Target, a bacterial thioredoxin-dependent peroxiredoxin: MYCSNSAREAFAMSSKTKLKAGMQAPDFTAADANGREYSLEQLRGRKSAALVFLRYAGCPICQLSLQQLKNAHAEFEARNAQVMAFVQSPAQTLLQSGVVSAFPFPIIPDPDERIYKLFGVGSGGLGALLAPRTLQRGIQATLKGHKQGKLEGNTWQLPGDFIVDPQGVLKLARVGRDMGDNLSPDKLLSYL

Starting nanobody: QVQLQESGGGLVQAGDSLRLSCAASGRISSNYELGWFRQAPGKEREFVAGIRVSDDSTHYADFVKGRFTISRDNVKNTVYLQMNSLKPEDTAVYYCAAARINGGDSPRMFTVYWGQGTQVTVSS

Predicted starting complex, target first:
């Protein structure tokens, strides 16, 4: 049902612009599994943010990505950047698995996909699942000992990578083309 | 556990339309996506189109550019690929696929089933 005789109410879509470099990043407030709050406003004037959208904690490819970010943590610190990783796993899953204490950056549960939607990080499908990079990253993760865990959230969720400078401006805004398509830490660092 | 049978391939001329069908037997739960891949001689298999069982949302490869439409009939457990404005570059074997992502109870990260393929040949 329309609010007016005009069928223009569907144009709420025309006010939603895909995020691009140069735009102001949408702000958010979100808590890690221990309830510590994070926001882009807290970083304003102080730090850049590297926002890494993963899928869920039990995903082997996501576990590999988290380990790679951990291995590069000192380089993000040297560039005065706060890494924040987002997963669809609820906070209790993160606490029970020990994931919260294993990484030097916050892992933010977003089981309702509110922040995913705010940044436009949506779903893939069959092509994303069976893409060569997804298959290769899955094999790599398995060889590194990461095992498929509990499914949480939208299992078809794509990853994403965003860099926000201290003025709140996006330096990088991308949604992965397949389920293995997060940027490497070296590539993320190149925007900082 | 799932069997897929393609049909509807054939020889057509450029500009023609063709409709492929894929009949699925066995249990297709809501966490599957069904779809189509193709493989031309000397090329790697590539994604064409997919449809999510849970909500009928669709995904298309960039090269489709609105020429192909995927749909399904949930009563018949059948997936269709309507191919319009066919070009010689669309010549390939078209494969039906069904896939889902497994939970932690499974030894595999995902399950995929393939059909045997149907040839589509587009003459100029």
């Amino acid at each position: 049902m329309y609010c007016s005789n005009s069928a223009r109410e569907a144009f709420a879509m025309s006010s939603k612009t895909k995020l691009k470099a140069g735009m102001q990043a949408p702000d958010f407030t979100a808590a890690d599994a221990n309830g510590r709050e994070y926001s882009l406003e807290q970083l304003r004037g102080r730090k850049s943010a590297a926002l890494v959208f993963l899928r869920y904690a039990g995903c082997p490819i996501c576990q590999l990505s988290l380990q790679q970010l951990k291995n590069a943590h000192a380089e993000f610190e040297a560039r005065n950047a706060q890494v924040m990783a987002f997963v669809q796993s609820p906070a209790q899953t993160l606490l029970q698995s020990g994931v919260v204490s294993a990484f030097p950056f916050p892992i933010i549960p977003d089981p309702d996909e509110r922040i995913y939607k705010l940044f436009g990080v949506g779903s893939g499908g069959l092509g994303a699942l069976l893409a060569p990079r997804t298959l290769q990253r899955g094999i790599q993760a398995t060889l590194k000992g990461h095992k498929q865990g509990k499914l949480e959230g939208n299992t078809w969720q794509l990853p994403g990578d965003f860099i926000v400078d201290p003025q709140g401006v996006l330096k990088l805004a991308r949604v992965g083309r397949d389920m293995g398509d997060n940027l490497s830490p070296d590539k993320l660092l190149s925007y900082l | 556990q799932v069997q897929l049978q393609e049909s509807g391939g054939g020889l057509v001329q450029a500009g023609d339309s063709l409709r492929l069908s894929c009949a699925a037997s066995g249990r297709i739960s809501s966490n599957y996506e069904l779809g189509w891949f193709r493989q031309a001689p000397g090329k790697e298999r590539e994604f064409v189109a997919g449809i999510r069982v849970s909500d009928d949302s669709t995904h298309y490869a960039d090269f489709v550019k609105g020429r192909f439409t995927i749909s399904r009939d949930n009563v018949k457990n059948t997936v269709y690929l309507q191919m319009n404005s066919l070009k010689p570059e669309d010549t390939a074997v078209y494969y039906c696929a069904a896939a889902r992502i497994n939970g932690g109870d499974s030894p595999r990260m995902f399950t995929v089933y393939w059909g045997q393929g149907t040839q589509v040949t587009v003459s100029s």

The site centres on a hydrophobic helical stretch of the target carrying Leu126, Leu129, Leu130 and Leu135. Around it lie the backbone of Gly124 and Gly125, a patch at Pro60 and Ile61, and a loop running from Gln148 to Trp156. The nanobody meets this surface with all three CDRs and with its framework residues Phe37, Phe47 and Trp114. Numbering is sequential along each chain, with no antibody scheme, and every substitution is in the nanobody. All structures here are computed predictions, and the outcomes come from scoring their interfaces, not from measurement.

The first variant is Glu33→Phe/His59→Gln. In CDR1, Glu33 lies against the target's Gly125, Leu126 and Trp156 and hydrogen-bonds to the Leu126 backbone, while His59 in CDR2 bonds to the backbone of target Gly124. The variant ranks far lower than the start and has no reliable docked pose. Phenylalanine cannot make the glutamate's hydrogen bond, a plausible cause, though either substitution could be responsible.

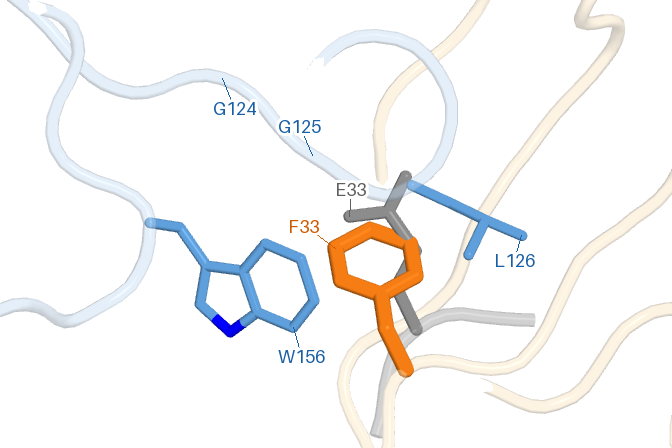
Glu33→Phe, with the old side chain in gray, the new one in orange, and target Gly124, Gly125, Leu126 and Trp156 in blue. Dashes in these pictures mark polar contacts in a single prediction; the text goes by what most predictions agree on, which may be fewer bonds.

Ile101→Val/Gly103→Asp/Gly104→Glu changes CDR3. Ile101 touches the target's Leu129, Thr155 and Met179, Gly103 only grazes the target loop, and Gly104 shares a main-chain hydrogen bond with its Gly149. Computed binding goes up, making this the best design so far. Val101 trades Met179 for target Leu151, which Asp103 also contacts. Glu104 keeps the hydrogen bond and rests on target Gly149 and Lys150. Elsewhere, the nanobody's Ala99 gains target Leu130, and His59 stops packing against Gly124. A closer fit to the loop probably helps, but the substitutions cannot be credited separately.

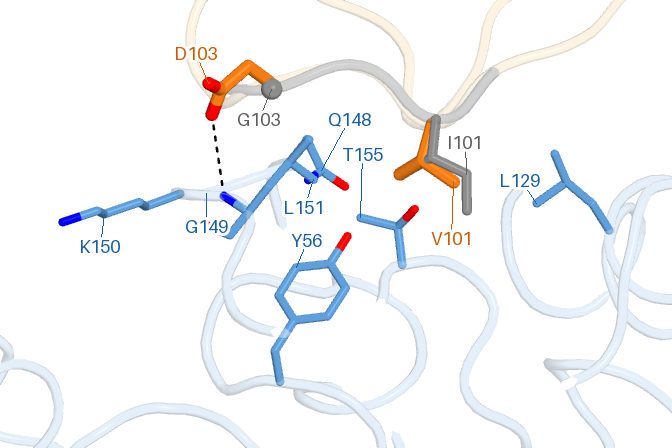
Ile101→Val and Gly103→Asp, with target Leu129, Gly149, Lys150, Leu151 and Thr155.

Val101→Ile/Asn102→Gly alters the valine lying against target Leu129, Leu151 and Thr155, and an asparagine whose backbone bonds to target Gln148. The variant is inferior by the score. Gly102 keeps that bond, while Ile101 lacks the Leu151 contact. The bulkier isoleucine may fit less well, or glycine may loosen CDR3.

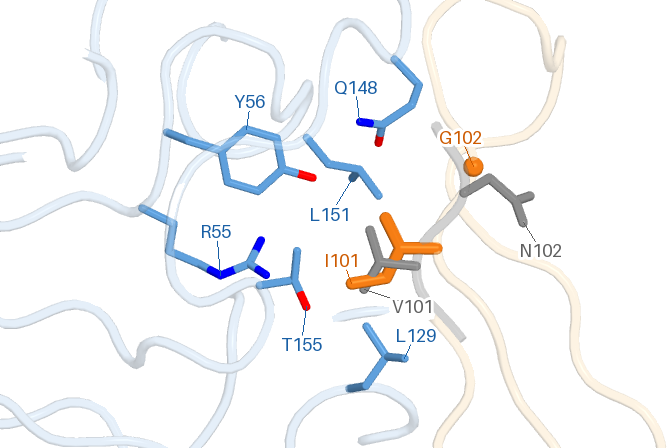
Val101→Ile and Asn102→Gly, with target Leu129, Gln148, Leu151 and Thr155.

In Gly35→Ser/Arg52→Lys, the glycine just brushes target Leu126, whereas the CDR2 arginine bonds to the target's Gly124 backbone and lies against Trp156. The pair is predicted to be strongly deleterious, and no dependable pose emerges. Lysine keeps the charge but lacks the flat guanidinium group that suits both hydrogen bonding and an aromatic neighbour. Serine may also crowd Leu126.

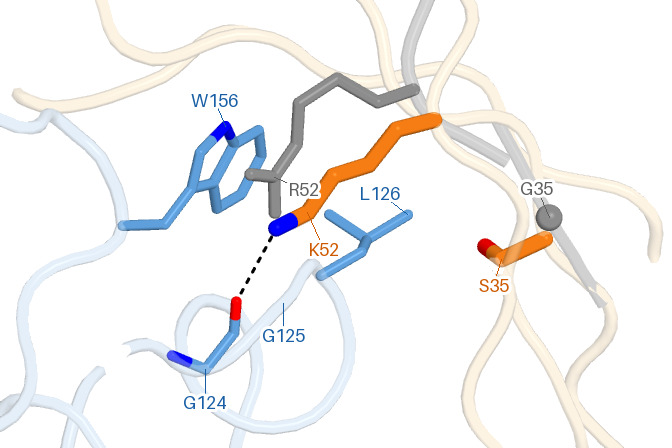
Arg52→Lys and Gly35→Ser, with target Gly124, Gly125, Leu126 and Trp156.

Next is Ser29→Pro/Glu104→Ser/Met109→Thr. Ser29 has no consistent target contact, Glu104 sits on the target's Gly149 and Lys150, and Met109 in CDR3 reaches its Pro60, Ile61 and Gly138. Computed binding goes down sharply. Pro29 stays off the interface, Ser104 loses Lys150 and the main-chain bond, and Thr109 only skims target Gln148. A short, branched threonine seems unable to reach the nonpolar patch that methionine covers, which likely explains part of the drop.

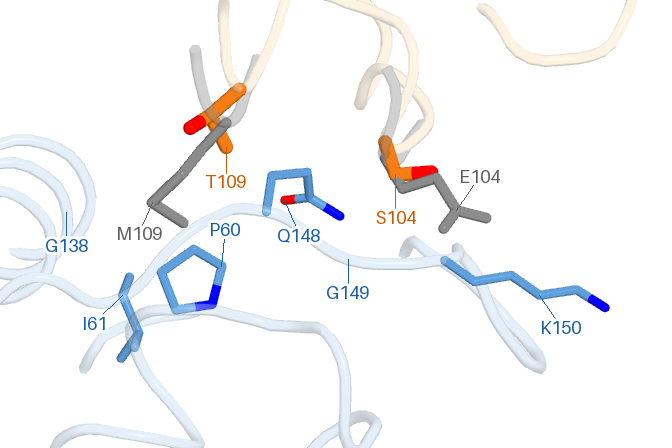
Glu104→Ser and Met109→Thr, with target Pro60, Ile61, Gly138, Gly149 and Lys150.

Asn31→Leu/Glu104→Asp/Phe110→Trp replaces a CDR1 residue at the edge of target Trp156, shortens the same glutamate, and enlarges a CDR3 ring that contacts target Leu129, Thr134 and Leu135. It ranks far lower. Without a trustworthy pose the cause is uncertain, but tryptophan may be too large to sit against the helices.

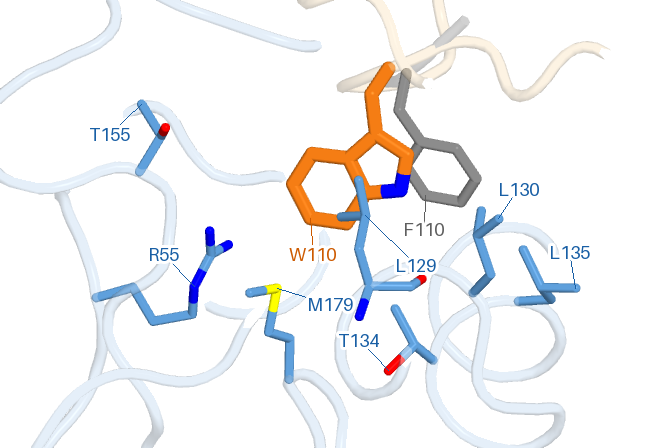
Phe110→Trp laid onto the earlier design's pose, with target Leu129, Leu130, Thr134 and Leu135.

Val101→Ile/Asp103→Glu/Ser106→Thr adds a carbon at each of three CDR3 positions. Val101 and Asp103 both touch target Leu151, and Ser106 is marginally in reach of Gln148. The variant is predicted to be deleterious. Glu103 only grazes the loop, and Thr106 remains peripheral. Ile101 this time keeps all the valine's partners, so the contacts offer no common explanation for the two isoleucine results.

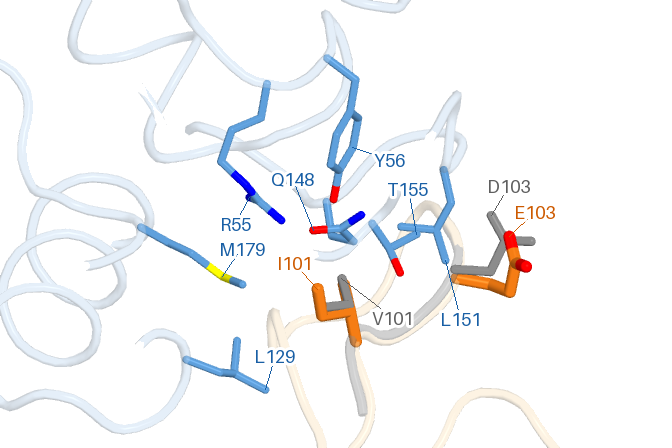
Val101→Ile and Asp103→Glu, with target Leu129, Gln148, Leu151, Thr155 and Met179.

Asn102→Ala/Asp103→Gly trims the residue whose backbone bonds to target Gln148 and the one resting on target Leu151. It is superior by the score and becomes the best design so far. Both new residues make only glancing contact, but the nanobody's Asp105 now forms a main-chain hydrogen bond with Gln148, and His59 settles against target Gly124 and Gly125. Meanwhile Val101 loses target Leu129 and Leu151, and Glu104 loses its bond to Gly149. With gains and losses mixed, one reading is that smaller side chains let CDR3 lie more comfortably along the loop.

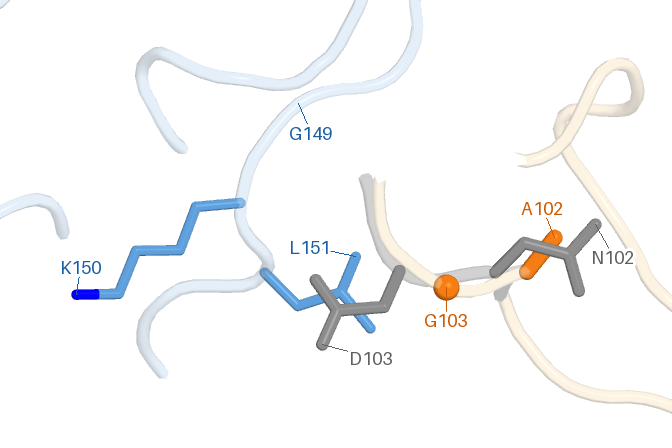
Asp103→Gly and Asn102→Ala, with target Gly149, Lys150 and Leu151.

Arg52→Met/Met109→Thr changes the arginine at target Gly124 and Trp156 and the methionine on the target's Pro60 patch. Computed binding goes down steeply, and the nanobody cannot be placed with confidence. Methionine cannot replace arginine as a hydrogen-bond donor and threonine is short, so both contacts may suffer.

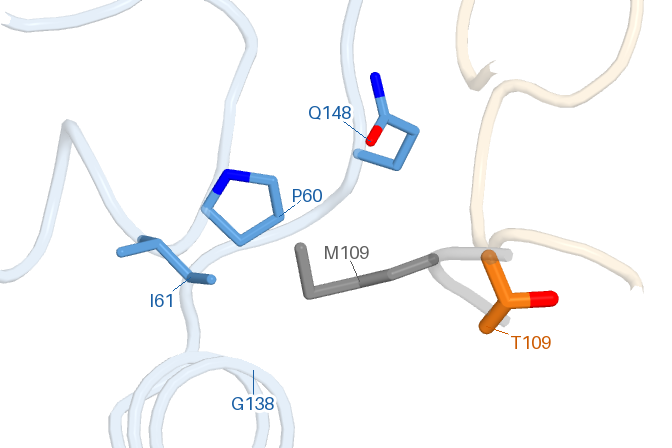
Met109→Thr laid onto the earlier design's pose, with target Pro60, Ile61, Gly138 and Gln148.

Arg52→Pro/Gly103→Tyr pairs that arginine with a glycine that lightly touches target Gln148 and Leu151. The variant is far inferior by the score. Pro52 makes no consistent target contact, and Tyr103 merely brushes Gln148. Losing the arginine's hold on target Gly124 and Trp156 is the likelier cause, and proline could also distort CDR2.

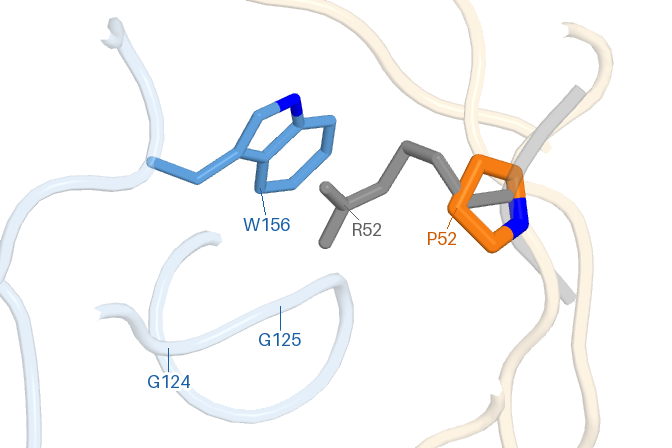
Arg52→Pro, with target Gly124, Gly125 and Trp156.

In Gly35→Ser/Ser106→Ala/Phe110→Met, the first two residues scarcely meet target Leu126 and Gln148, respectively, while Phe110 lies on target Leu129 and Leu135. The combination ranks much lower and yields no reliable pose. Flexible methionine may pack less well than the ring, but both variants with Ser35 have now fallen far, so the serine is also suspect.

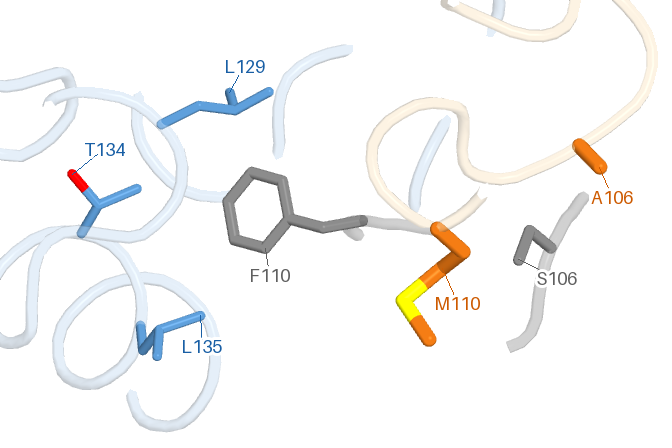
Phe110→Met and Ser106→Ala, with target Leu129, Thr134 and Leu135.

Asn31→Val/Ala97→Met/Phe110→Asn changes the same phenylalanine, plus residues that skim target Trp156 and Leu126, respectively. It is predicted to be strongly deleterious, with the binding mode unresolved. Polar asparagine is probably a poor partner for leucines, and methionine may overfill the base of CDR3.

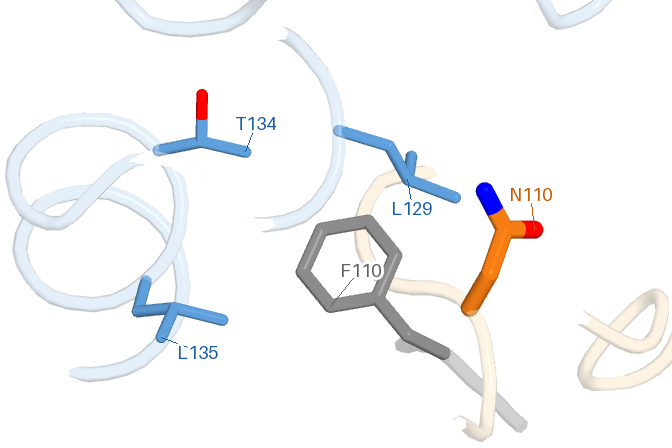
Phe110→Asn laid onto the earlier design's pose, with target Leu129, Thr134 and Leu135.

Ala97→Trp/Gly103→Ser enlarges two residues with only faint contacts, the alanine to target Leu126 and the glycine to target Gln148 and Leu151. Computed binding goes far down, and there is no convincing pose. Together with the Met97 variant, this suggests little spare room beside Leu126, although neither tests position 97 alone.

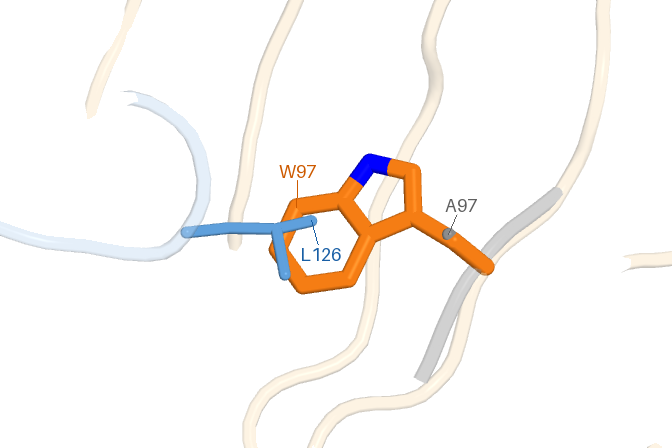
Ala97→Trp laid onto the earlier design's pose, with target Leu126.

Glu33→Arg/Met109→Val replaces the glutamate bonded to the target's Leu126 backbone and the methionine on its Pro60, Ile61 and Gly138. The variant ranks far lower and cannot be docked reliably. Arginine cannot stand in for a carboxylate as a hydrogen-bond acceptor, and valine lacks methionine's reach, so either could account for the result.

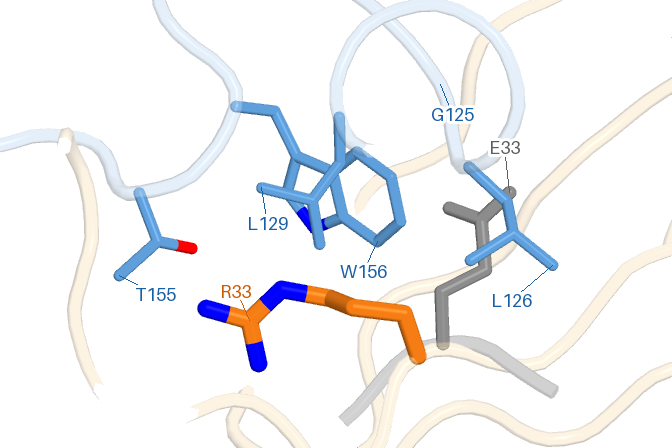
Glu33→Arg, with target Gly125, Leu126, Leu129, Thr155 and Trp156.

Ser29→Pro/Arg108→Asn/Phe110→Ile alters two residues with no consistent target contact, along with the ring on target Leu129 and Leu135. It is predicted to be beneficial and becomes the best design so far. Pro29 and Asn108 stay off the interface, while Ile110 keeps Leu129 and exchanges Leu135 for target Leu130. A compact, branched hydrocarbon may nest well between these leucines, though the other substitutions could contribute through loop shape or charge.

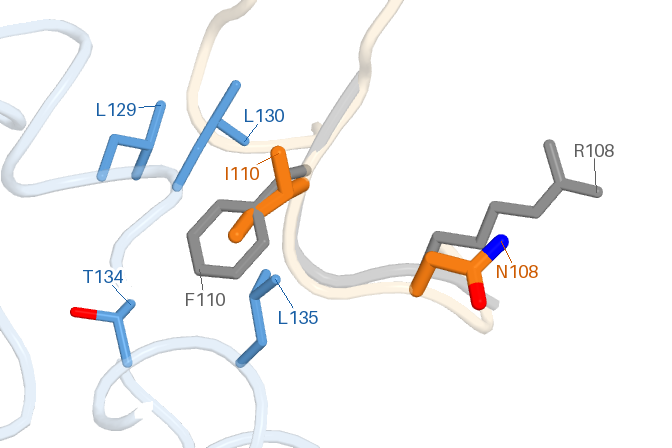
Phe110→Ile and Arg108→Asn, with target Leu129, Leu130, Thr134 and Leu135.

Ala99→Tyr/Glu104→His/Met109→Val changes the CDR3 residues that touch the target at Leu130, at Gly149 and Lys150, and at the Pro60 patch, respectively. It is far inferior by the score, with no dependable pose. Tyrosine may crowd Leu130, histidine may fit the loop poorly, and valine again shortens position 109.

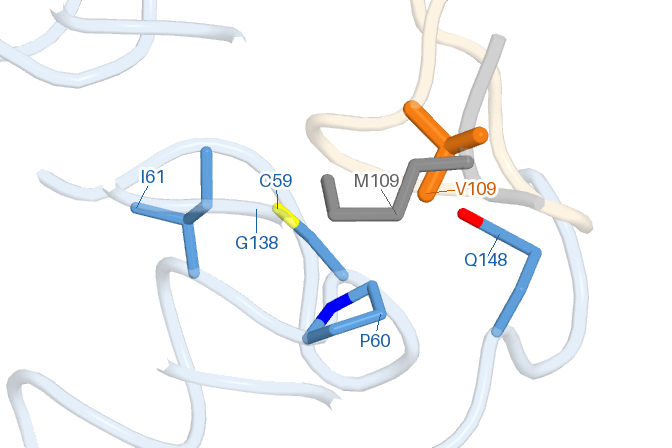
Met109→Val laid onto the earlier design's pose, with target Cys59, Pro60, Ile61 and Gly138.

The best design overall carries Ser29→Pro/Ile101→Val/Asn102→Ala/Gly104→Glu/Arg108→Asn/Phe110→Ile, with position 103 back at its original glycine. It ranks far higher than the start, and its interface is predicted with confidence.

Final nanobody: QVQLQESGGGLVQAGDSLRLSCAASGRIPSNYELGWFRQAPGKEREFVAGIRVSDDSTHYADFVKGRFTISRDNVKNTVYLQMNSLKPEDTAVYYCAAARVAGEDSPNMITVYWGQGTQVTVSS

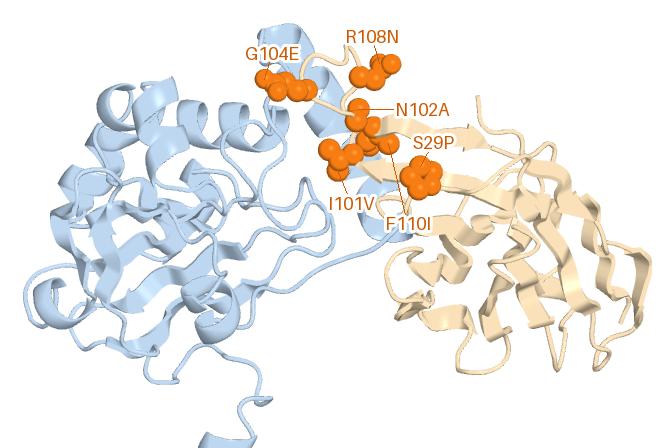
The final complex, with the target in pale blue, the nanobody in pale orange, and side chains that differ from the start as orange spheres.

The predictions favor a binder that covers the target's Leu126, Leu129 and Leu130 with hydrophobic side chains, here the framework's Phe37, Phe47 and Trp114 and CDR3's Ala99, Ile110 and Val112. Position 110 accommodates isoleucine or phenylalanine, whereas variants with tryptophan, methionine or asparagine rank far lower. Beside this core, the nanobody's Glu33 and Arg52 supply an acceptor and a donor for the target backbone and flank its Trp156, while the long, nonpolar Met109 reaches target Pro60 and Ile61. Along the target loop, the favored CDR3 has small residues at 101 to 103, Glu104 against target Gly149 and Lys150, and a main-chain bond from Asp105 to target Gln148.

The predictions argue against replacing the nanobody's Glu33 or Arg52, shortening Met109, or enlarging Gly35, Ala97 or Ala99 next to the leucines. Each caution rests on variants with several substitutions, and is firmest where the pattern recurs with different partners.